The target is glutaredoxin from a Marinimicrobia bacterium.

Target sequence: MNQEQKDLVKNTINSNKIFVMLKGTPEQPRCGFSNRVVQVLNHFDVEYSSLNVFDNVELMNLIKEYSNWPTTPQLYVNGELIGGCDIVEELAQNGELKNILDKAK

Starting minibinder sequence: GGSPEYDPLRRAILGALSAYAEELIREMRDPKAKRFWRELARYIREQLEAAGSAEEAFRVAREGAELIWRFMESKYPEEFREFERRLR

Predicted starting complex, target first:
């Protein structure tokens, strides 16, 4: 990954303090894992930016290379990978996700 | 699907991954590291379950081990080095 590609990834992940890479859109998630993450974020009523991987497969692959994380969705807060669907749901259920999302205020 | 010979091989690979996952979880002290490991393990299991041949299953297992190595070493290097040392 060259510097231009790293900059593109960093700019995408930091396009908002909360960023999520999804299959589909927040309005129309295209897989069950992406839908579950969107539902969690809707519960917390937070502002976030998103990337629909079907709109830009090359950028999706660069983000996966950057994070060394192979799955979609991916949730980022302040540029830090929080996790995919399983982790996001666990953090929501145990109360930790609120504290993480509050760091983006 | 696949031949009768492939189904026992796939089960053996899944069994070995499960044993490895249980040992890794037991050795990790950081709950964040455990959560990342559990989600990676689920992803690899799904890829193995979708594999249609012995060659594909071995490729998935090898690539899965490489993903685990790279992610855990980069994000949780101290815990990973301790675990790696115990495997020797």
């Amino acid at each position: 990954m060259n510097q231009e590609q790293k900059d593109l990834v960093k700019n995408t992940i930091n396009s908002n303090k909360i960023f999520v890479m999804l299959k589909g859109t927040p309005e129309q998630p295209r897989c069950g894992f992406s839908n579950r993450v969107v539902q969690v974020l809707n519960h917390f009523d937070v502002e976030y930016s998103s990337l629909n991987v079907f709109d830009n497969v090359e950028l999706m692959n660069l983000i996966k290379e950057y994070s060394n994380w192979p799955t979609t969705p991916q949730l980022y807060v302040n540029g830090e990978l929080i996790g995919g669907c399983d982790i996001v749901e666990e953090l929501a259920q145990n109360g930790e996700l609120k504290n993480i999302l509050d760091k983006a205020k | 699907g696949g031949s009768p010979e492939y189904d026992p091989l796939r089960r053996a690979i899944l069994g070995a991954l499960s044993a490895y996952a249980e040992e890794l979880i037991r050795e990790m002290r950081d709950p964040k590291a455990k959560r990342f490991w559990r989600e990676l393990a689920r992803y690899i299991r799904e890829q193995l379950e979708a594999a249609g041949s012995a060659e594909e299953a071995f490729r998935v297992a090898r690539e899965g081990a490489e993903l685990i190595w790279r992610f855990m070493e980069s994000k949780y290097p101290e815990e990973f080095r301790e675990f790696e040392r115990r495997l020797r």

All structures and binding outcomes here are in silico predictions from a model of the interface, not measurements.

What happens when the starting binder takes E39Y in helix 2, with F71R and S74Y in helix 3?

Predicted binding is far weaker, and the variant has no reliable placement. In the starting design, Glu39 hydrogen-bonds to the target's backbone from Gly84 to Ile87, Phe71 rests on the target's Asn68 and Trp69, and Ser74 grazes Asn68. Losing the carboxylate or the aromatic packing could each be costly, but this step cannot separate them. The starting design remains the current lead.

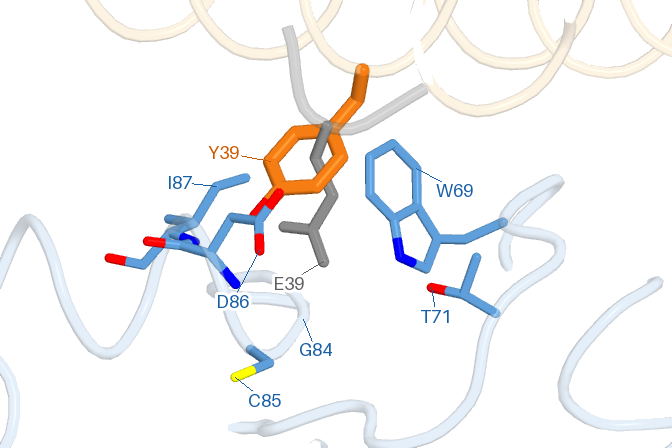
E39Y is overlaid on the earlier pose near target Trp69 and Gly84 to Ile87, with the old side chain gray, the new one orange and target residues blue. Each close-up shows one of several predicted models, with close polar atoms joined by dashes; a bond that most other predictions lack is treated as absent in the text.

How does the binder fare with K32R and K34E in helix 2, plus R70K in helix 3?

The combination is predicted to be beneficial and becomes the current lead. Positions 32 and 34 have no stable target contact before or after, and Lys70 only brushes the target's Asn68, against which Arg70 packs. These contacts do not explain the gain.

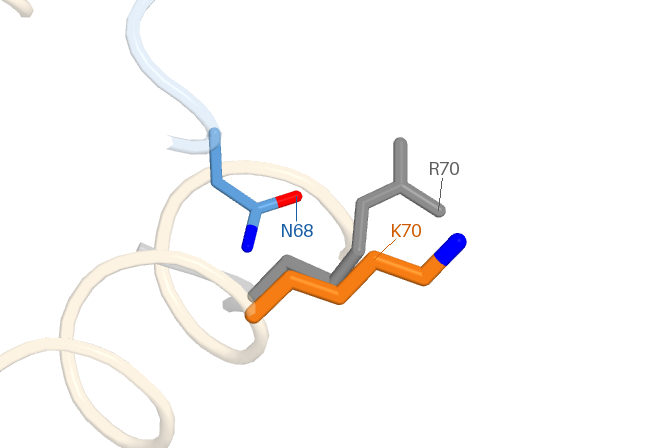
R70K is shown beside target Asn68.

What follows from R35E, F36K and E39D in helix 2, together with F71M?

Predicted binding becomes much weaker, with no trustworthy pose. In the current lead, Arg35 forms salt bridges with the target's Glu90 and Glu96, so a glutamate would face like charges. Lys36 would put a charge where Phe36 nestles among the target's Trp69, Leu81, Ile82 and Ile87. Asp39 may be too short for the backbone hydrogen bonds, and Met71 lacks a ring to lay against Trp69. Any of these could contribute.

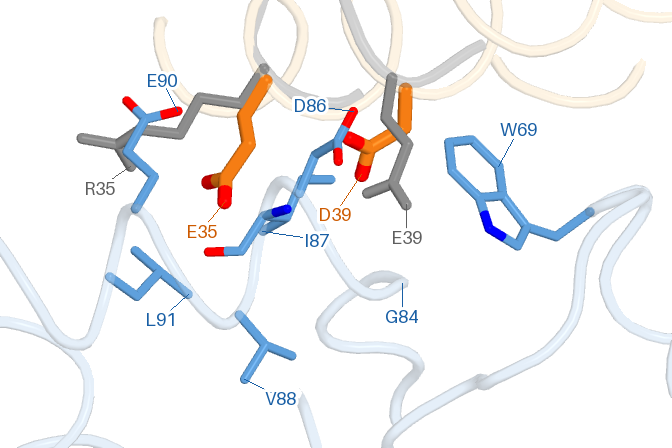
E39D and R35E are overlaid on the earlier pose, near target Trp69, Asp86, Ile87 and Glu90.

What is the effect of S18E, L40F and K75Q, one in each of the first three helices?

This step is predicted to be strongly deleterious, and the binding pose becomes uncertain. The binder's Leu40 fits against the target's Trp69 and Pro70, where a rigid phenyl ring may be too bulky. Replacing Lys75 also puts its hydrogen bond to the backbone of target Leu81 at risk, while Ser18 has no lasting contact to lose.

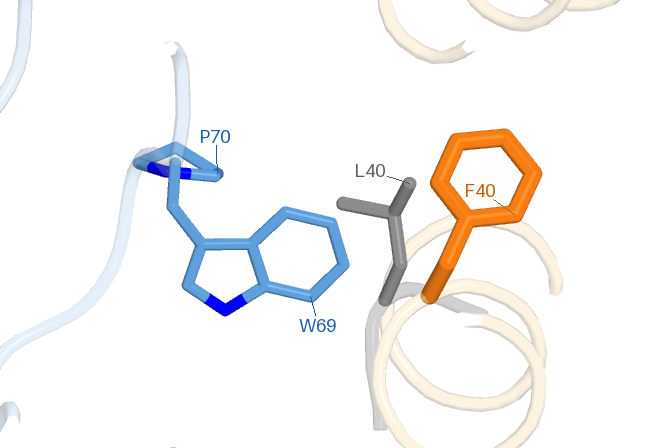
L40F is shown with target Trp69 and Pro70.

How do F36K in helix 2 and L67I and K70R in helix 3 compare with the current lead?

Predicted binding is far weaker, and no dependable complex emerges. K70R merely restores the starting residue, while L67I reshapes a side chain that lies on the target's Pro70. F36K is a plausible culprit, since burying lysine in a hydrophobic patch costs its interactions with water, but neither step containing it isolates it.

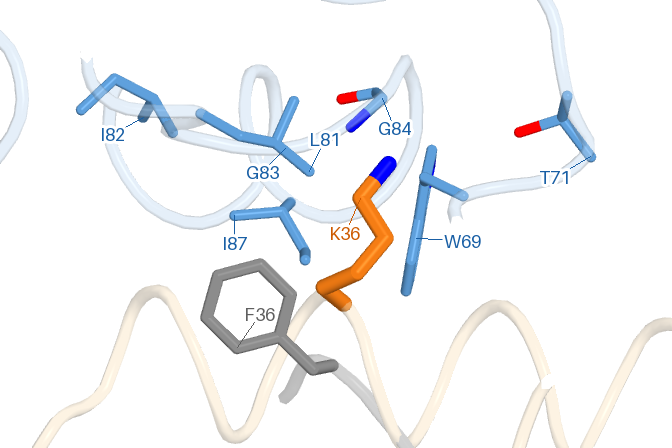
F36K is overlaid on the earlier pose among target Trp69, Leu81, Ile82 and Ile87.

What does Y43H, in helix 2, do alone?

It is predicted to be neutral, and the current lead keeps Tyr43. Histidine lies against the target's Pro70 and Thr71 as tyrosine does, suggesting that a smaller flat ring can serve here. The binder's Arg32 also gains a salt bridge with the target's Glu80, without a net benefit.

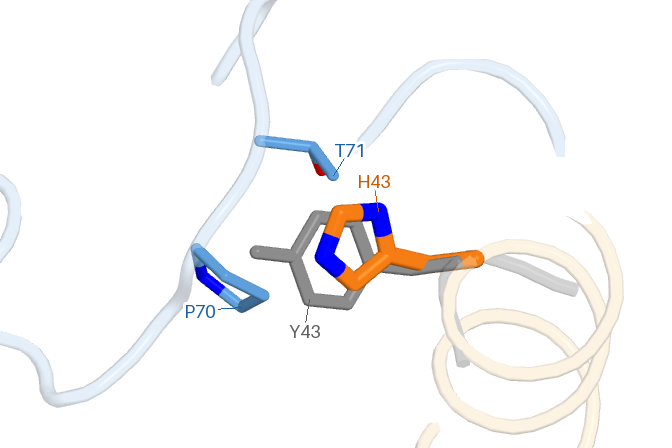
Y43H is shown against target Pro70 and Thr71.

What comes of D30S, in the loop before helix 2?

Predicted binding is stronger, and Ser30 is carried forward. Neither residue contacts the target consistently, so the contacts offer no explanation. Removing a negative charge may help against an acidic target surface, or serine may suit the loop better, but both ideas are conjecture.

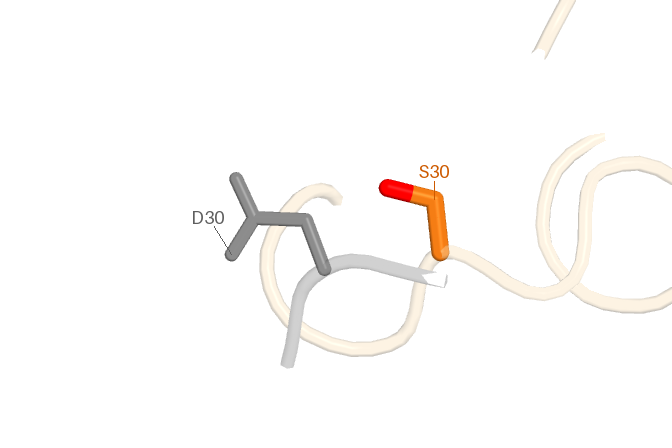
D30S is shown with no target residue close enough to draw.

How does the design respond to R29K in that loop, A61G in helix 3 and F83Y in helix 4?

The changes are predicted to be highly deleterious, leaving the binder's placement unresolved. None of the original residues has a steady target contact, so the cause may lie within the binder. Glycine tends to destabilize helices, and an added hydroxyl could disturb internal packing.

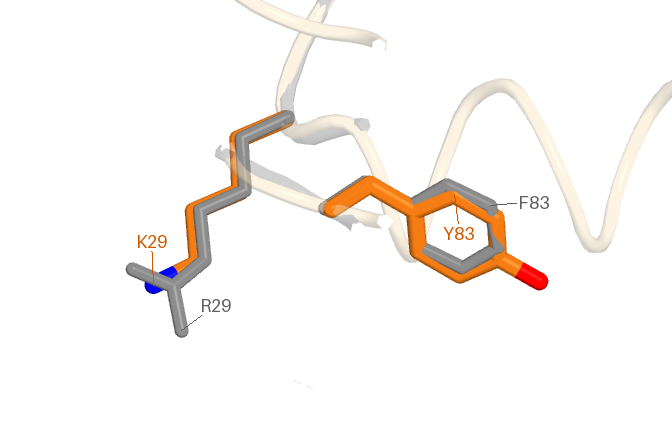
F83Y and R29K are overlaid on the earlier pose, with no target residue near enough to draw.

What if F71W enlarges the aromatic side chain in helix 3?

Predicted binding is much weaker. Trp71 still meets the target's Asn68 and Trp69, but the binder's Glu39 loses its hydrogen bond to the backbone of target Asp86. The larger ring may shift the binder enough to disturb that separate site. A change can therefore keep its own contacts and still be costly elsewhere.

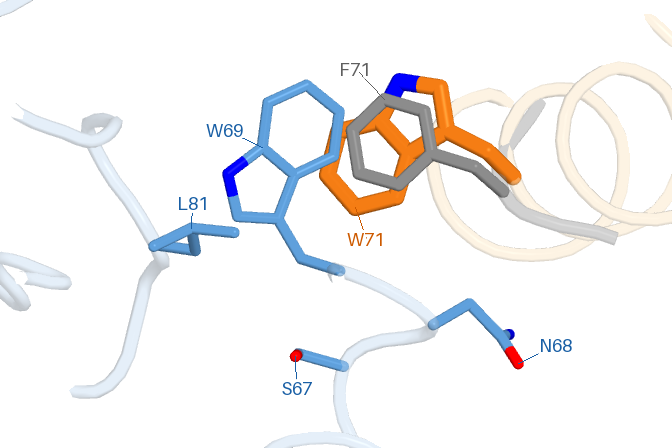
F71W is shown with target Ser67, Asn68, Trp69 and Leu81.

What results from F80A in helix 4?

This change is predicted to be deleterious and is set aside. Binder position 80 makes no sustained target contact with either side chain, yet the binder's Ser74 loses a hydrogen bond to the target's Asn68. Removing the ring may alter how helix 4 supports helix 3 in this design.

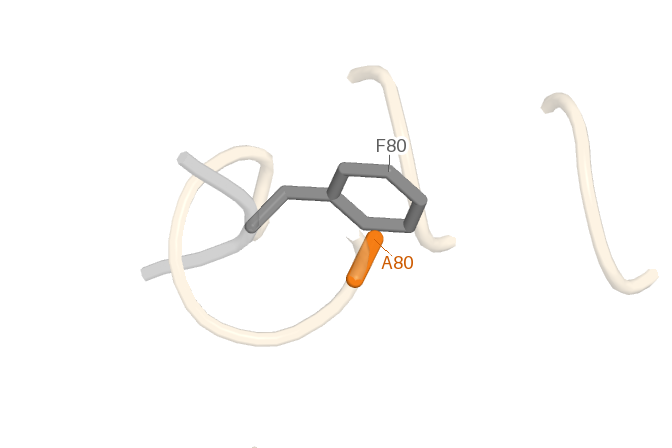
F80A is shown with no target residue in drawing range.

Where do L40H and E46L in helix 2, with L67F and F71H in helix 3, leave the design?

They leave predicted binding far weaker, with no credible pose. In the current lead, Leu40, Leu67 and Phe71 together cover the target's loop from Asn68 to Pro70, while Glu46 only skims target Phe33. Two histidines would make this hydrophobic cover more polar, and Phe67 could crowd Pro70.

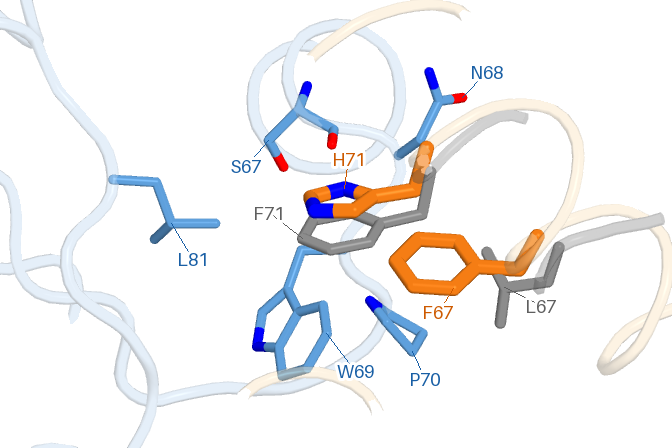
F71H and L67F are overlaid on the earlier pose beside target Asn68, Trp69 and Pro70.

What about E39R and L40V, combined with L67F and F71L?

This set is predicted to be severely deleterious, and the complex cannot be placed with confidence. The binder's Glu39 presumably accepts hydrogen bonds from target backbone amides, a role arginine's side chain cannot fill. The other changes stay hydrophobic but reshape the surface facing the target's Trp69 and Pro70, so the charge reversal cannot take all the blame.

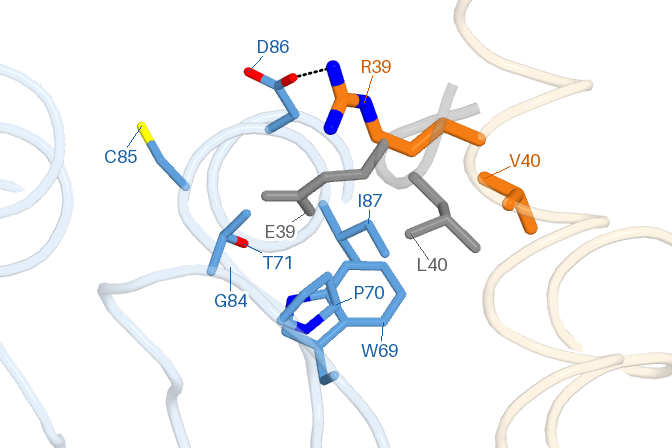
E39R and L40V are shown near target Trp69, Pro70 and Gly84 to Ile87.

What happens with R29K in the loop, M72F in helix 3, and F80A and E82R in helix 4?

Predicted binding is stronger, and all four changes enter the current lead. None of these positions steadily touches the target before or after, although the binder's Arg32 gains a salt bridge with the target's Glu80. F80A is unfavorable alone, so its companions apparently offset or alter its effect. Phe72 might fill space vacated by Phe80, or Arg82 might improve the overall charge match, but neither is tested separately.

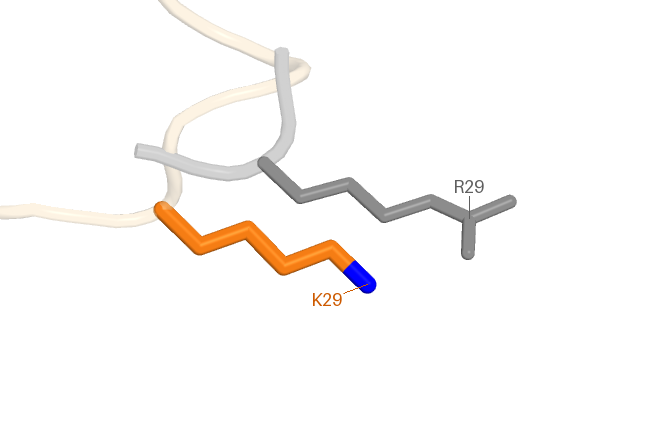
R29K is shown with no target residue close enough to include.

How does R32N, early in helix 2, affect the design?

It is predicted to be neutral, so Arg32 stays. Asn32 gives up both the salt bridge to the target's Glu80 and a hydrogen bond to the backbone of target Leu81. These contacts appear dispensable, which also argues against crediting that salt bridge for the previous step's gain.

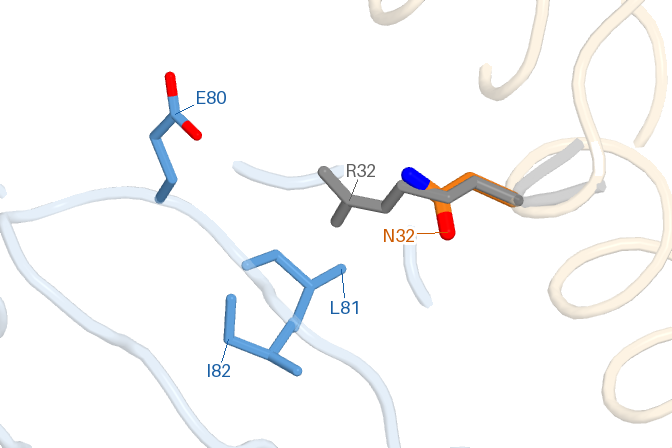
R32N is shown beside target Glu80, Leu81 and Ile82.

What do F36Y, E39F and E46K, all in helix 2, do together?

Predicted binding is far weaker. Tyr36 keeps most of the old packing and adds hydrogen bonds to the backbone of target Leu81 and Ile82. Phe39 touches the target's Trp69, Thr71 and Asp86 but makes none of glutamate's backbone hydrogen bonds, plausibly the main cost. Lys46 loses a glancing contact with target Phe33. Elsewhere, the binder's Arg32 loses its salt bridge, and its Arg35 and Arg42 stop packing against target Ile87 and Phe33, respectively.

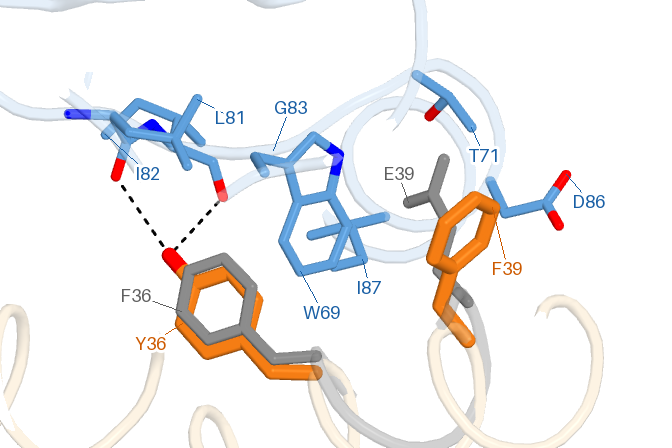
E39F and F36Y are shown with target Trp69, Thr71, Leu81, Ile82, Asp86 and Ile87.

How does the binder fare with F36A, E46D and F71M?

The trio is predicted to be strongly deleterious. Ala36 reaches only the target's Trp69, giving up Leu81, Ile82 and Ile87. Met71 also keeps Trp69 but loses target Asn68, and Asp46 no longer grazes target Phe33. The binder's Arg32 loses its salt bridge, and Arg35 its packing against Ile87. An underfilled hydrophobic patch is a reasonable reading, though the individual costs are unknown.

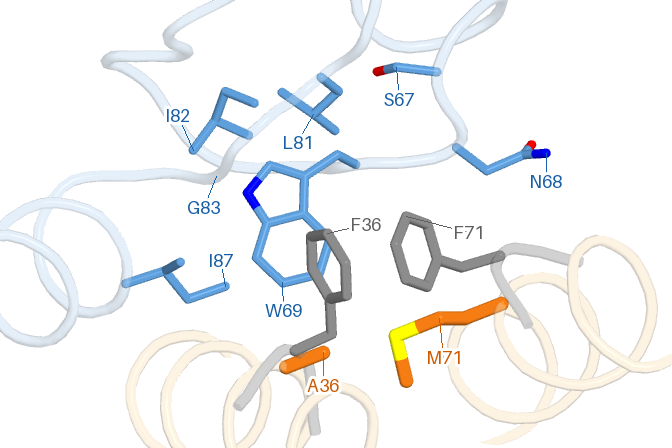
F36A and F71M are shown with target Asn68, Trp69, Leu81, Ile82 and Ile87.

What is the effect of Y43A by itself?

Predicted binding is weaker. Ala43 barely reaches the target's Thr71 and loses Pro70. Since histidine keeps both contacts and is predicted to be neutral, the useful feature seems to be a ring covering this surface, more than tyrosine's hydroxyl.

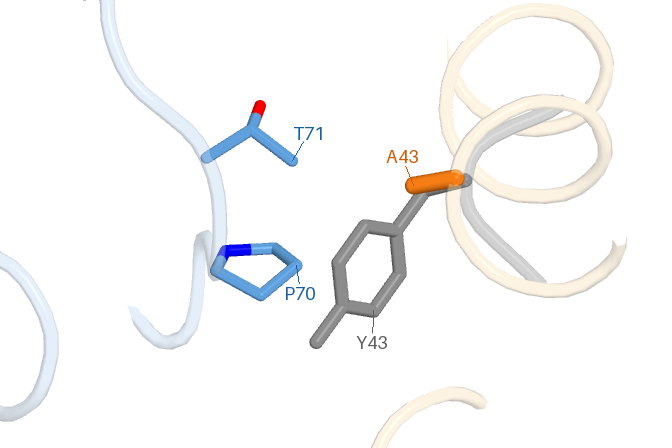
Y43A is shown beside target Pro70 and Thr71.

What follows from R35E and Y43F in helix 2, with L67F and F71D in helix 3?

The step is predicted to be highly deleterious and yields no reliable pose. Glu35 would replace a salt bridge to the target's Glu96 with likely repulsion, and Asp71 would set a charge against target Trp69. Phe67 adds bulk beside target Pro70. Y43F keeps a ring and looks the mildest change, although it is not isolated.

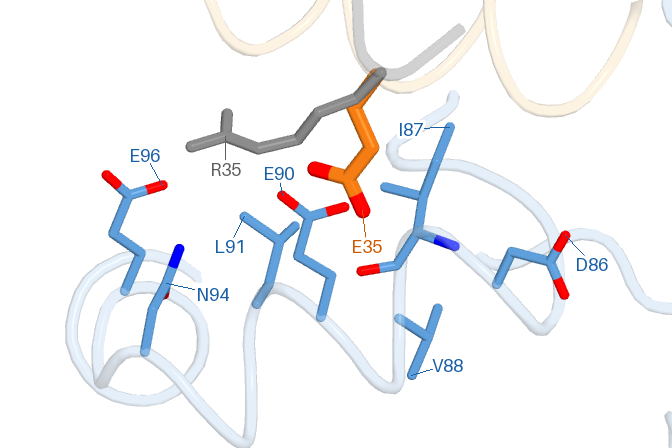
R35E is overlaid on the earlier pose near target Ile87, Glu90, Leu91 and Glu96.

What comes of E39K and L40I in helix 2, with S74R in helix 3?

Predicted binding is much weaker, and the binder's position is uncertain. Lys39 might seem a good partner for the target's Asp86, but it cannot accept hydrogen bonds from backbone amides, which probably matter more than the nearby like charge. Ile40 also alters the shape facing target Trp69 and Pro70, and Arg74 adds bulk where serine just brushes target Ser67 and Asn68.

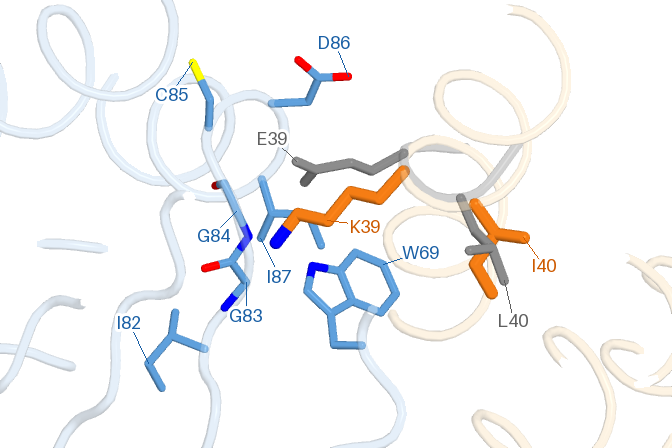
E39K and L40I are overlaid on the earlier pose near target Trp69 and Ile82 to Ile87.

The best design overall carries R29K, D30S, K32R, K34E, R70K, M72F, F80A and E82R. Its predicted binding is far stronger than that of the start, and its interface is modelled with confidence.

Final sequence: GGSPEYDPLRRAILGALSAYAEELIREMKSPRAERFWRELARYIREQLEAAGSAEEAFRVAREGAELIWKFFESKYPEEARRFERRLR

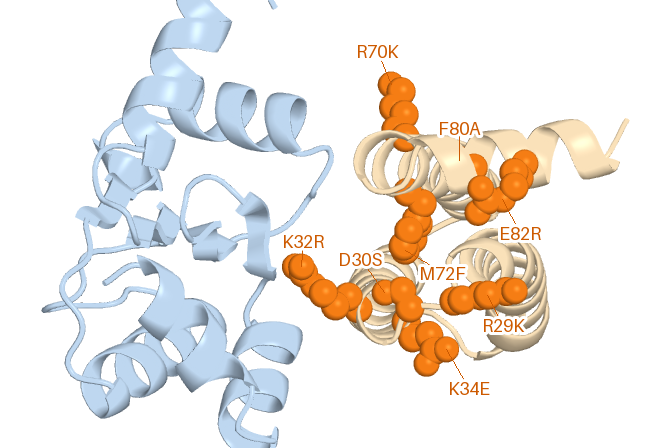
The final complex is shown with the target pale blue, the binder pale orange and the side chains that differ from the start as orange spheres.

Against this target, the predictions favor a closely fitted hydrophobic surface around its Trp69 and Pro70. The binder's Phe36 covers the patch formed by target Trp69, Leu81, Ile82 and Ile87, while binder Leu40, Leu67 and Phe71 enclose the loop from Asn68 to Pro70. Binder position 43 does best with a ring, either tyrosine or histidine, over target Pro70 and Thr71.

Beside this packing, the predictions favor glutamate at binder position 39, hydrogen-bonded to the target's backbone from Gly84 to Ile87. The binder's Arg35, Arg38 and Arg42 pair with the target's Glu96, Glu90 and Asp86, respectively, although positions 38 and 42 are never varied. Binder Lys75 and Arg32 both reach target Glu80, but Arg32 appears optional.

The clearest things to avoid are tryptophan at binder position 71 and alanine at 43, each tested alone. Combined changes also argue, less directly, against replacing Glu39, placing an acid at 35, charging or shrinking 36 and 71, or reshaping 40 and 67. Every predicted gain comes from keeping these central residues and changing positions at the rim of the interface or away from it.